Client: How does a binder grip a surface where water-loving glutamates lie among small nonpolar patches? That is the problem at this site on the archaeal protein MBCUR_12920.

The target sequence is: MISENQGKYLIGIARKSIIEYLEFRKITSIPPEVSEELLENLGVFVTLNKNNQLRGCIGYIEASNPLIELTIQSAIMAATNDSRFENVTIEELDEIDIEITILTRPKLIKVLESNEYLDKIKIGVDGLIVEKGFNKGVLLPQVPVENNWDVREFLEYTCLKAGLPTSAWLGLDTLIYSFQGQIIKE

The starting minibinder, 67 residues long, is: RRRYDIDDVEDEPRVSFSRFGGDRYAVIRFRRDGEPRAYVINLDDLPDEDEIEVNVNGRPIIIDIPR

Consultant: The binder's fourth strand makes backbone hydrogen bonds with target P32, V34 and E36, while its arginines meet target E33 and E36. All structures and outcomes here are computed predictions, not measurements. Each step is compared with the best design so far, the reference.

Client: Rate R32K with V40M as positive, negative or null for affinity.

Consultant: Strongly negative, the predictions say. Lysine keeps the salt bridge to target E33, and methionine adds packing against target P32, but binder R37 loses its contact with target V34 and hydrogen bond to S35. That disturbance may be the cost.

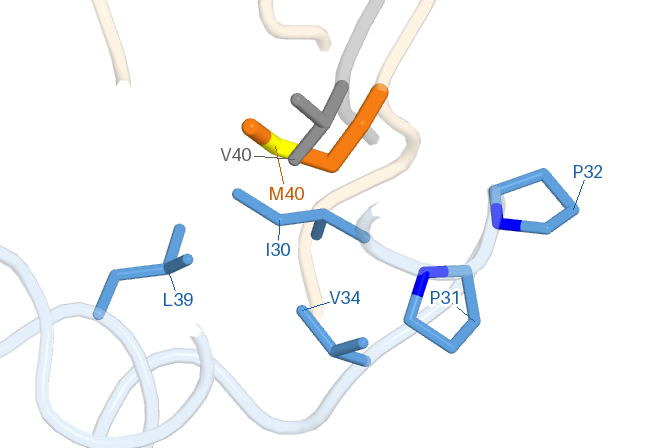
V40M near target P32 and L39, with the old side chain gray, the new one orange and target residues blue. Each close-up shows one of several predicted models, with close polar atoms joined by dashes; the text goes by what most predictions agree on, which may be fewer bonds.

Client: Does the P36I and R37F variant hold onto the target as well as before?

Consultant: No, it is predicted to hold far less well, and has no reliable bound arrangement. Phenylalanine cannot reproduce binder R37's salt bridge to target E33 or hydrogen bond to S35, though either substitution could be responsible.

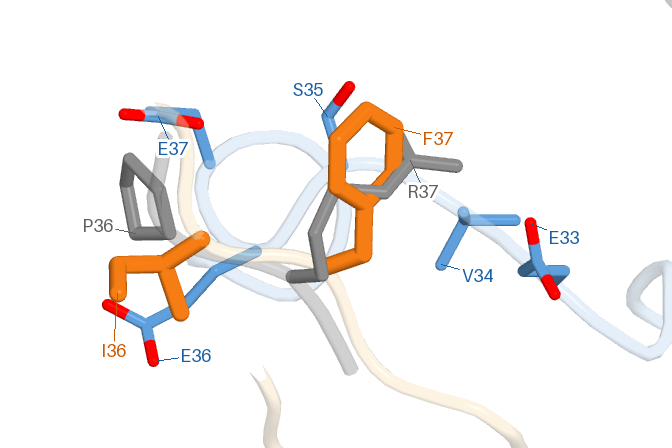
R37F and P36I beside target E33, S35 and E36.

Client: Is the version with F20L and P36R a better binder than the reference?

Consultant: Yes, it is predicted to be better, and both substitutions carry forward. Leucine rests against target I30 and P66, as phenylalanine did. Arginine keeps proline's backbone hydrogen bond to target E36 and adds a salt bridge to it, a plausible source of the gain.

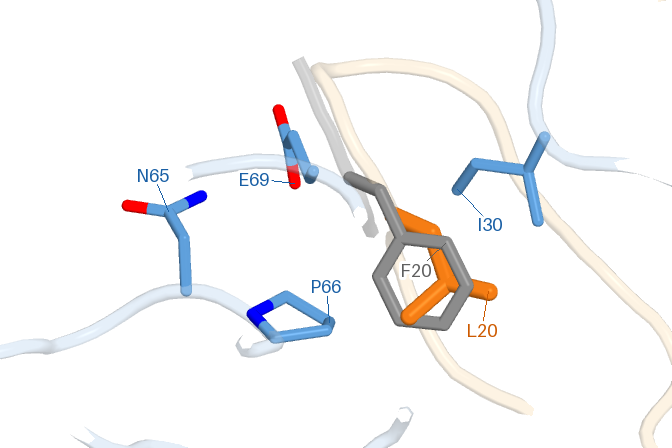
F20L beside target I30 and P66.

Client: Categorise R36I: affinity-enhancing, reducing or neutral.

Consultant: Sharply affinity-reducing, as modelled. The backbone bond and packing with target E36 survive, but the salt bridge goes, and binder R29 stops packing against that glutamate. Nonpolar contact seems a poor replacement for charge here.

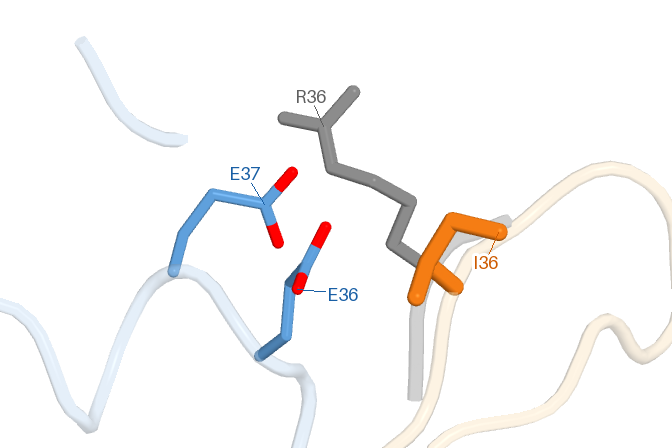
R36I beside target E36 and E37.

Client: Does R32E with V40Q gain or lose affinity?

Consultant: It loses a great deal of predicted affinity, and its placement becomes uncertain. Binder R32 paired with target E33, which glutamate would probably repel. Glutamine also puts a polar group where valine touched the nonpolar ring of target P32.

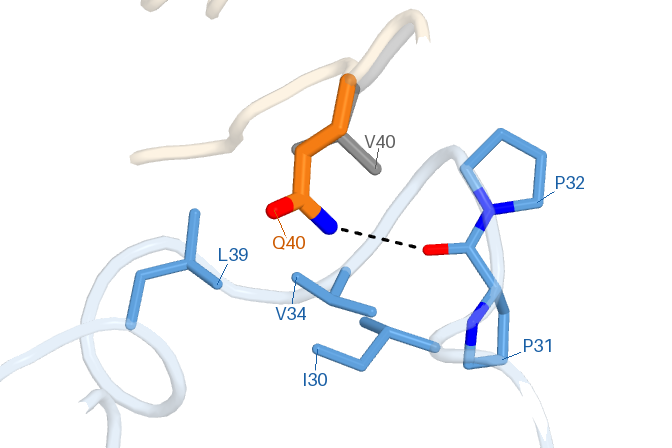
V40Q near target P32, V34 and L39.

Client: Should I worry that V40F might wreck binding?

Consultant: Binding is predicted to worsen, yes. Valine touched target P32, and the ring also reaches I30, V34 and L39, while binder R14 gains a salt bridge to target E36. However, binder R37 loses its hydrogen bond to target S35, and binder Y39 leaves target P32. The extra bulk may unsettle the strand.

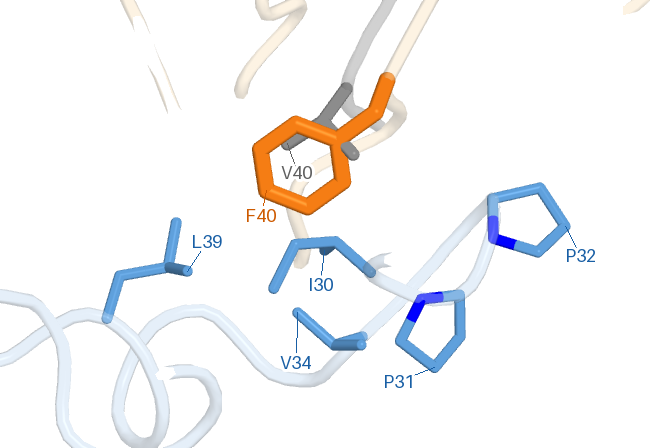
V40F among target I30, P32, V34 and L39.

Client: How would you rate R29N with R37K?

Consultant: Very negative for computed affinity. At binder position 29, on the third strand, packing and a salt bridge with target E36 give way to a hydrogen bond. Lysine only grazes the target, lacking arginine's links to E33 and S35, so positive charge alone may not suffice there.

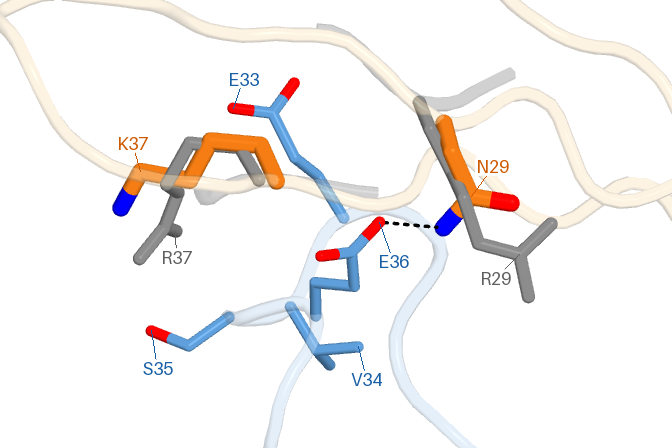
R37K and R29N beside target E33, S35 and E36.

Client: With R14Q and A38G, does the binder hold on as well?

Consultant: No, its modelled hold is much weaker, and the contacts don't explain why. Neither residue at binder position 14 touches the target consistently, and glycine keeps the backbone bond to target V34. Glycine's flexibility might loosen the strand.

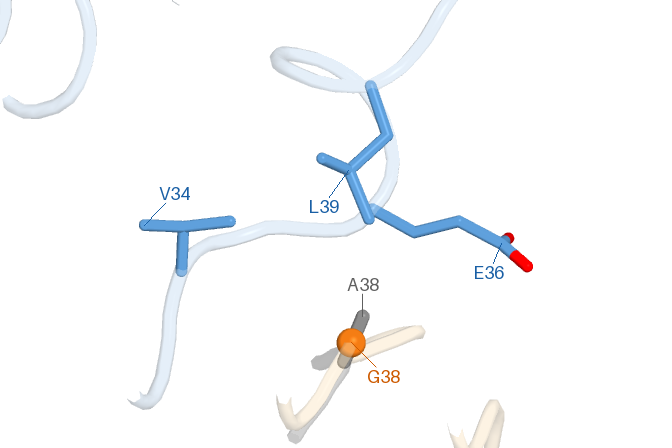
A38G near target V34 and L39.

Client: Does R14A with Y39N make a better binder than the reference?

Consultant: No, a far poorer one is expected, with no dependable docking. Binder R14 had no stable contact to lose, whereas Y39 lay against target P32 and E33. Small, polar asparagine may support that stretch of strand poorly.

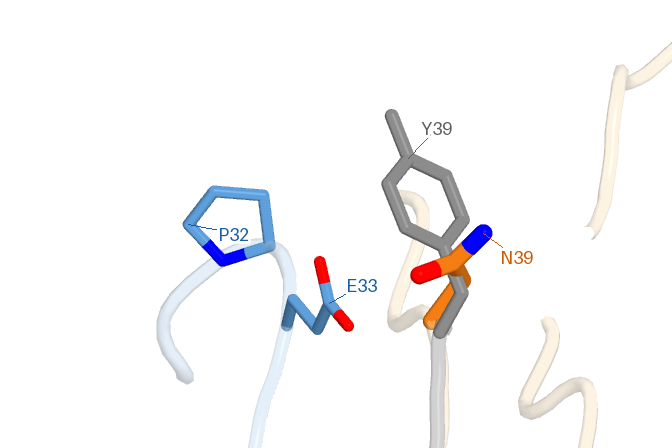
Y39N beside target P32 and E33.

Client: Which category fits R36N with A38V?

Consultant: Strongly affinity-reducing, by prediction. Asparagine trades the salt bridge to target E36 for a hydrogen bond, and binder R29 loses its packing there. Valine adds contact with target E36 and L39, but apparently either fails to compensate or crowds the site.

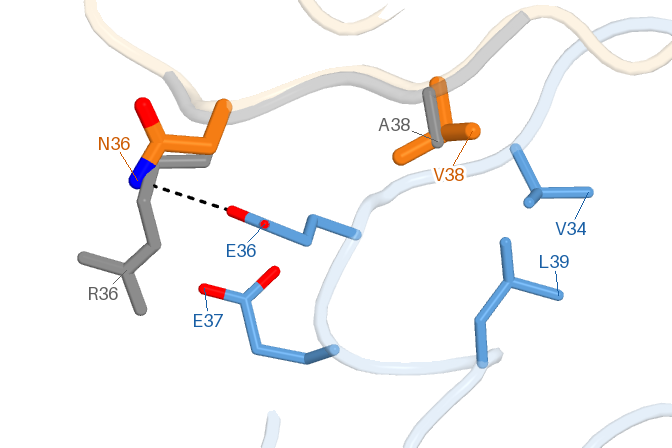
A38V and R36N near target V34, E36 and L39.

Client: Is affinity gained or lost with F30R and R36I?

Consultant: A large loss is predicted, without a trustworthy bound position. Binder F30 had rested against target E33. Isoleucine at binder position 36 already fares badly alone, so removing that arginine could be explanation enough.

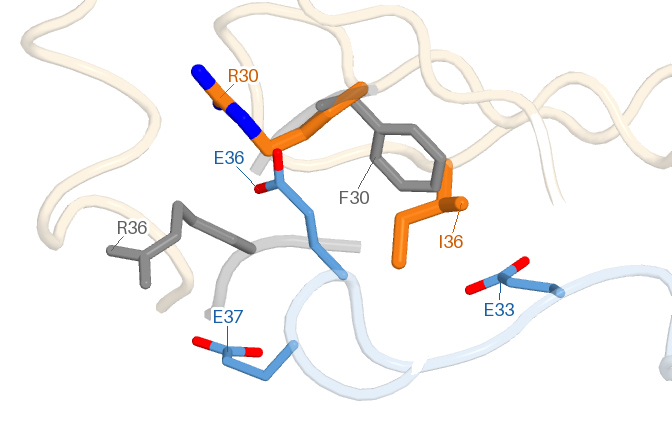
R36I and F30R near target E33, E36 and E37, with the variant laid onto the earlier design's pose.

Client: Should R37M with A38Y worry me?

Consultant: Yes, binding is predicted to worsen greatly, and no convincing complex emerges. Methionine gives up arginine's polar links to target E33 and S35, while tyrosine may be too large where the binder's backbone meets target V34.

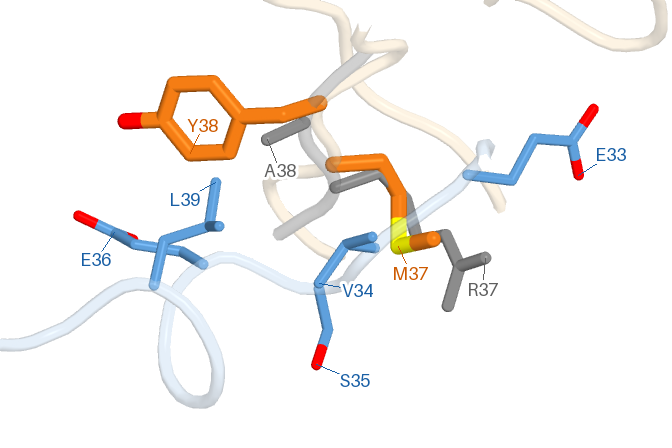
A38Y and R37M near target E33, V34 and S35.

Client: Rate R36Q for affinity.

Consultant: Strongly negative, as computed. Glutamine preserves the backbone bond and packing with target E36, and only the salt bridge disappears. Since even a long polar side chain falls short, the charge itself probably matters.

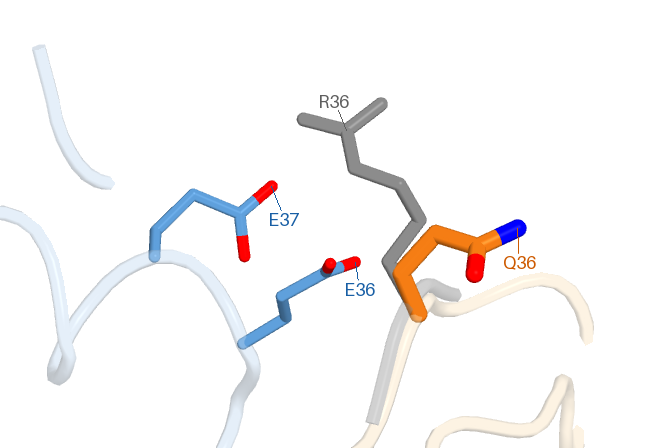
R36Q beside target E36 and E37.

Client: Does the R29H and A38F variant hold on as well as the reference?

Consultant: No, it is expected to hold far less well, and cannot be placed with confidence. Histidine, shorter and mostly neutral, probably forfeits the salt bridge to target E36. Phenylalanine may obstruct the backbone pairing with target V34.

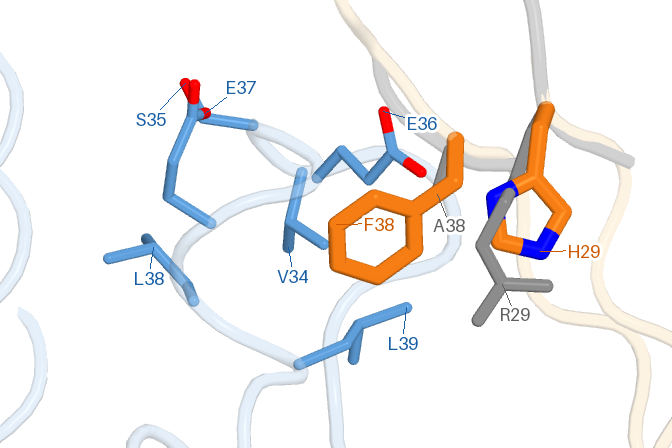
A38F and R29H near target V34, E36 and L39, with the variant laid onto the earlier design's pose.

Client: Is the version with Y39H and V40L a better binder?

Consultant: Yes, it is the better binder by prediction and becomes the reference. Histidine only brushes target P32 and E33, where tyrosine packed. Leucine retains valine's contacts with target P32 and also reaches L39. It may fill that patch without phenylalanine's bulk, but neither substitution can be credited alone.

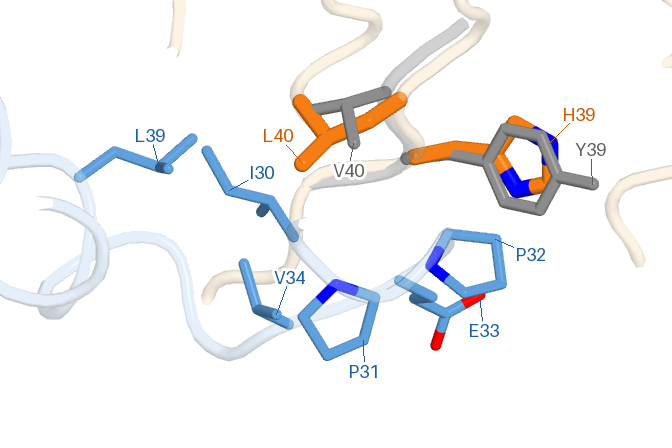
V40L and Y39H near target P32, E33 and L39.

Client: How would you categorise L20F with R29K?

Consultant: About affinity-neutral, as modelled, so the reference stays. Phenylalanine covers target I30 and P66 as leucine does, and lysine keeps arginine's packing and salt bridge with target E36. Both seem to conserve the relevant chemistry.

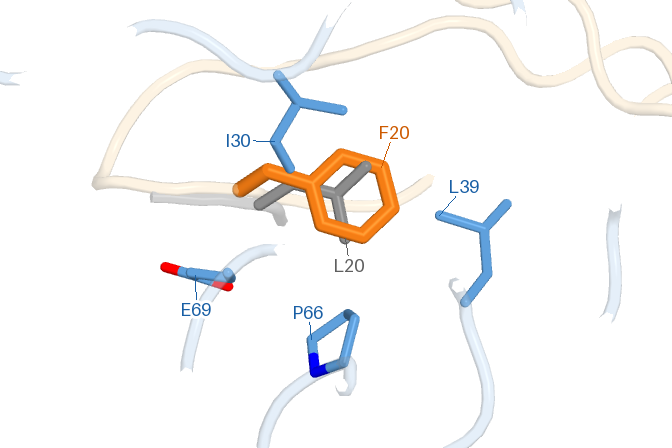
L20F beside target I30 and P66.

Client: Does G21Q gain or lose affinity?

Consultant: It gains predicted affinity and is kept. This loop glycine offered only a backbone hydrogen bond to target E69. Glutamine retains it, hydrogen-bonds to the backbone of target T28 and I30, and lies against S29, I30 and E69. These additions apparently outweigh binder R37's lost packing against target S35.

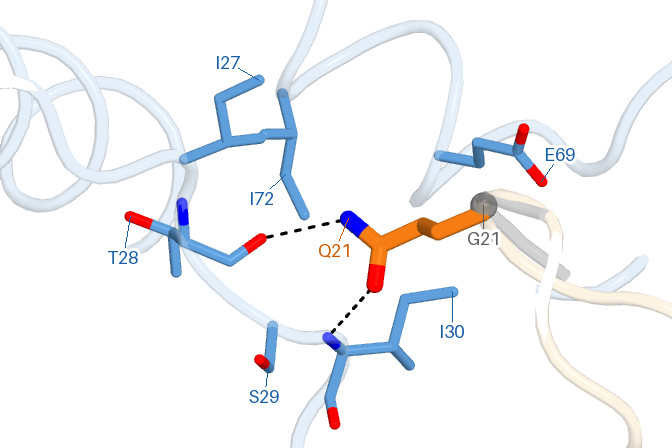
G21Q among target T28, S29, I30 and E69.

Client: Which design is best overall?

Consultant: The one carrying F20L, G21Q, P36R, Y39H and V40L. It is predicted to bind far better than the start, with a confidently modelled interface.

Its sequence is: RRRYDIDDVEDEPRVSFSRLQGDRYAVIRFRRDGERRAHLINLDDLPDEDEIEVNVNGRPIIIDIPR

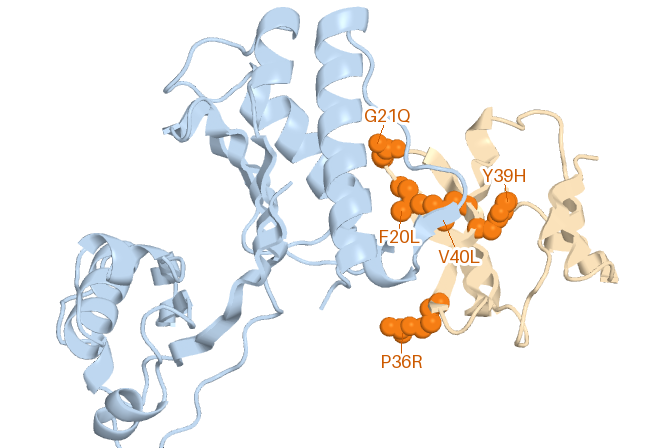
The whole final complex, with the target pale blue, the binder pale orange and side chains that differ from the start as orange spheres.

Client: So what does this target want from a binder?

Consultant: The predictions favor a strand whose positions 36, 38 and 40 pair with the target's backbone, surrounded by positive side chains. In the final model, binder R32 and R37 meet target E33, binder R14 and R29 meet target E36, and binder R36 now makes its salt bridge with target E37. Lysine appears tolerable at binder position 29.

Elsewhere on the binder, they favor a nonpolar residue at 20, glutamine at 21 to reach the target loop's backbone, alanine at 38, and leucine at 40 alongside histidine at 39. They argue against neutral residues at 36 and phenylalanine at 40, despite the ring's extra contacts. Replacing binder R32, R37 or A38 also looks risky, although that evidence comes only from paired substitutions.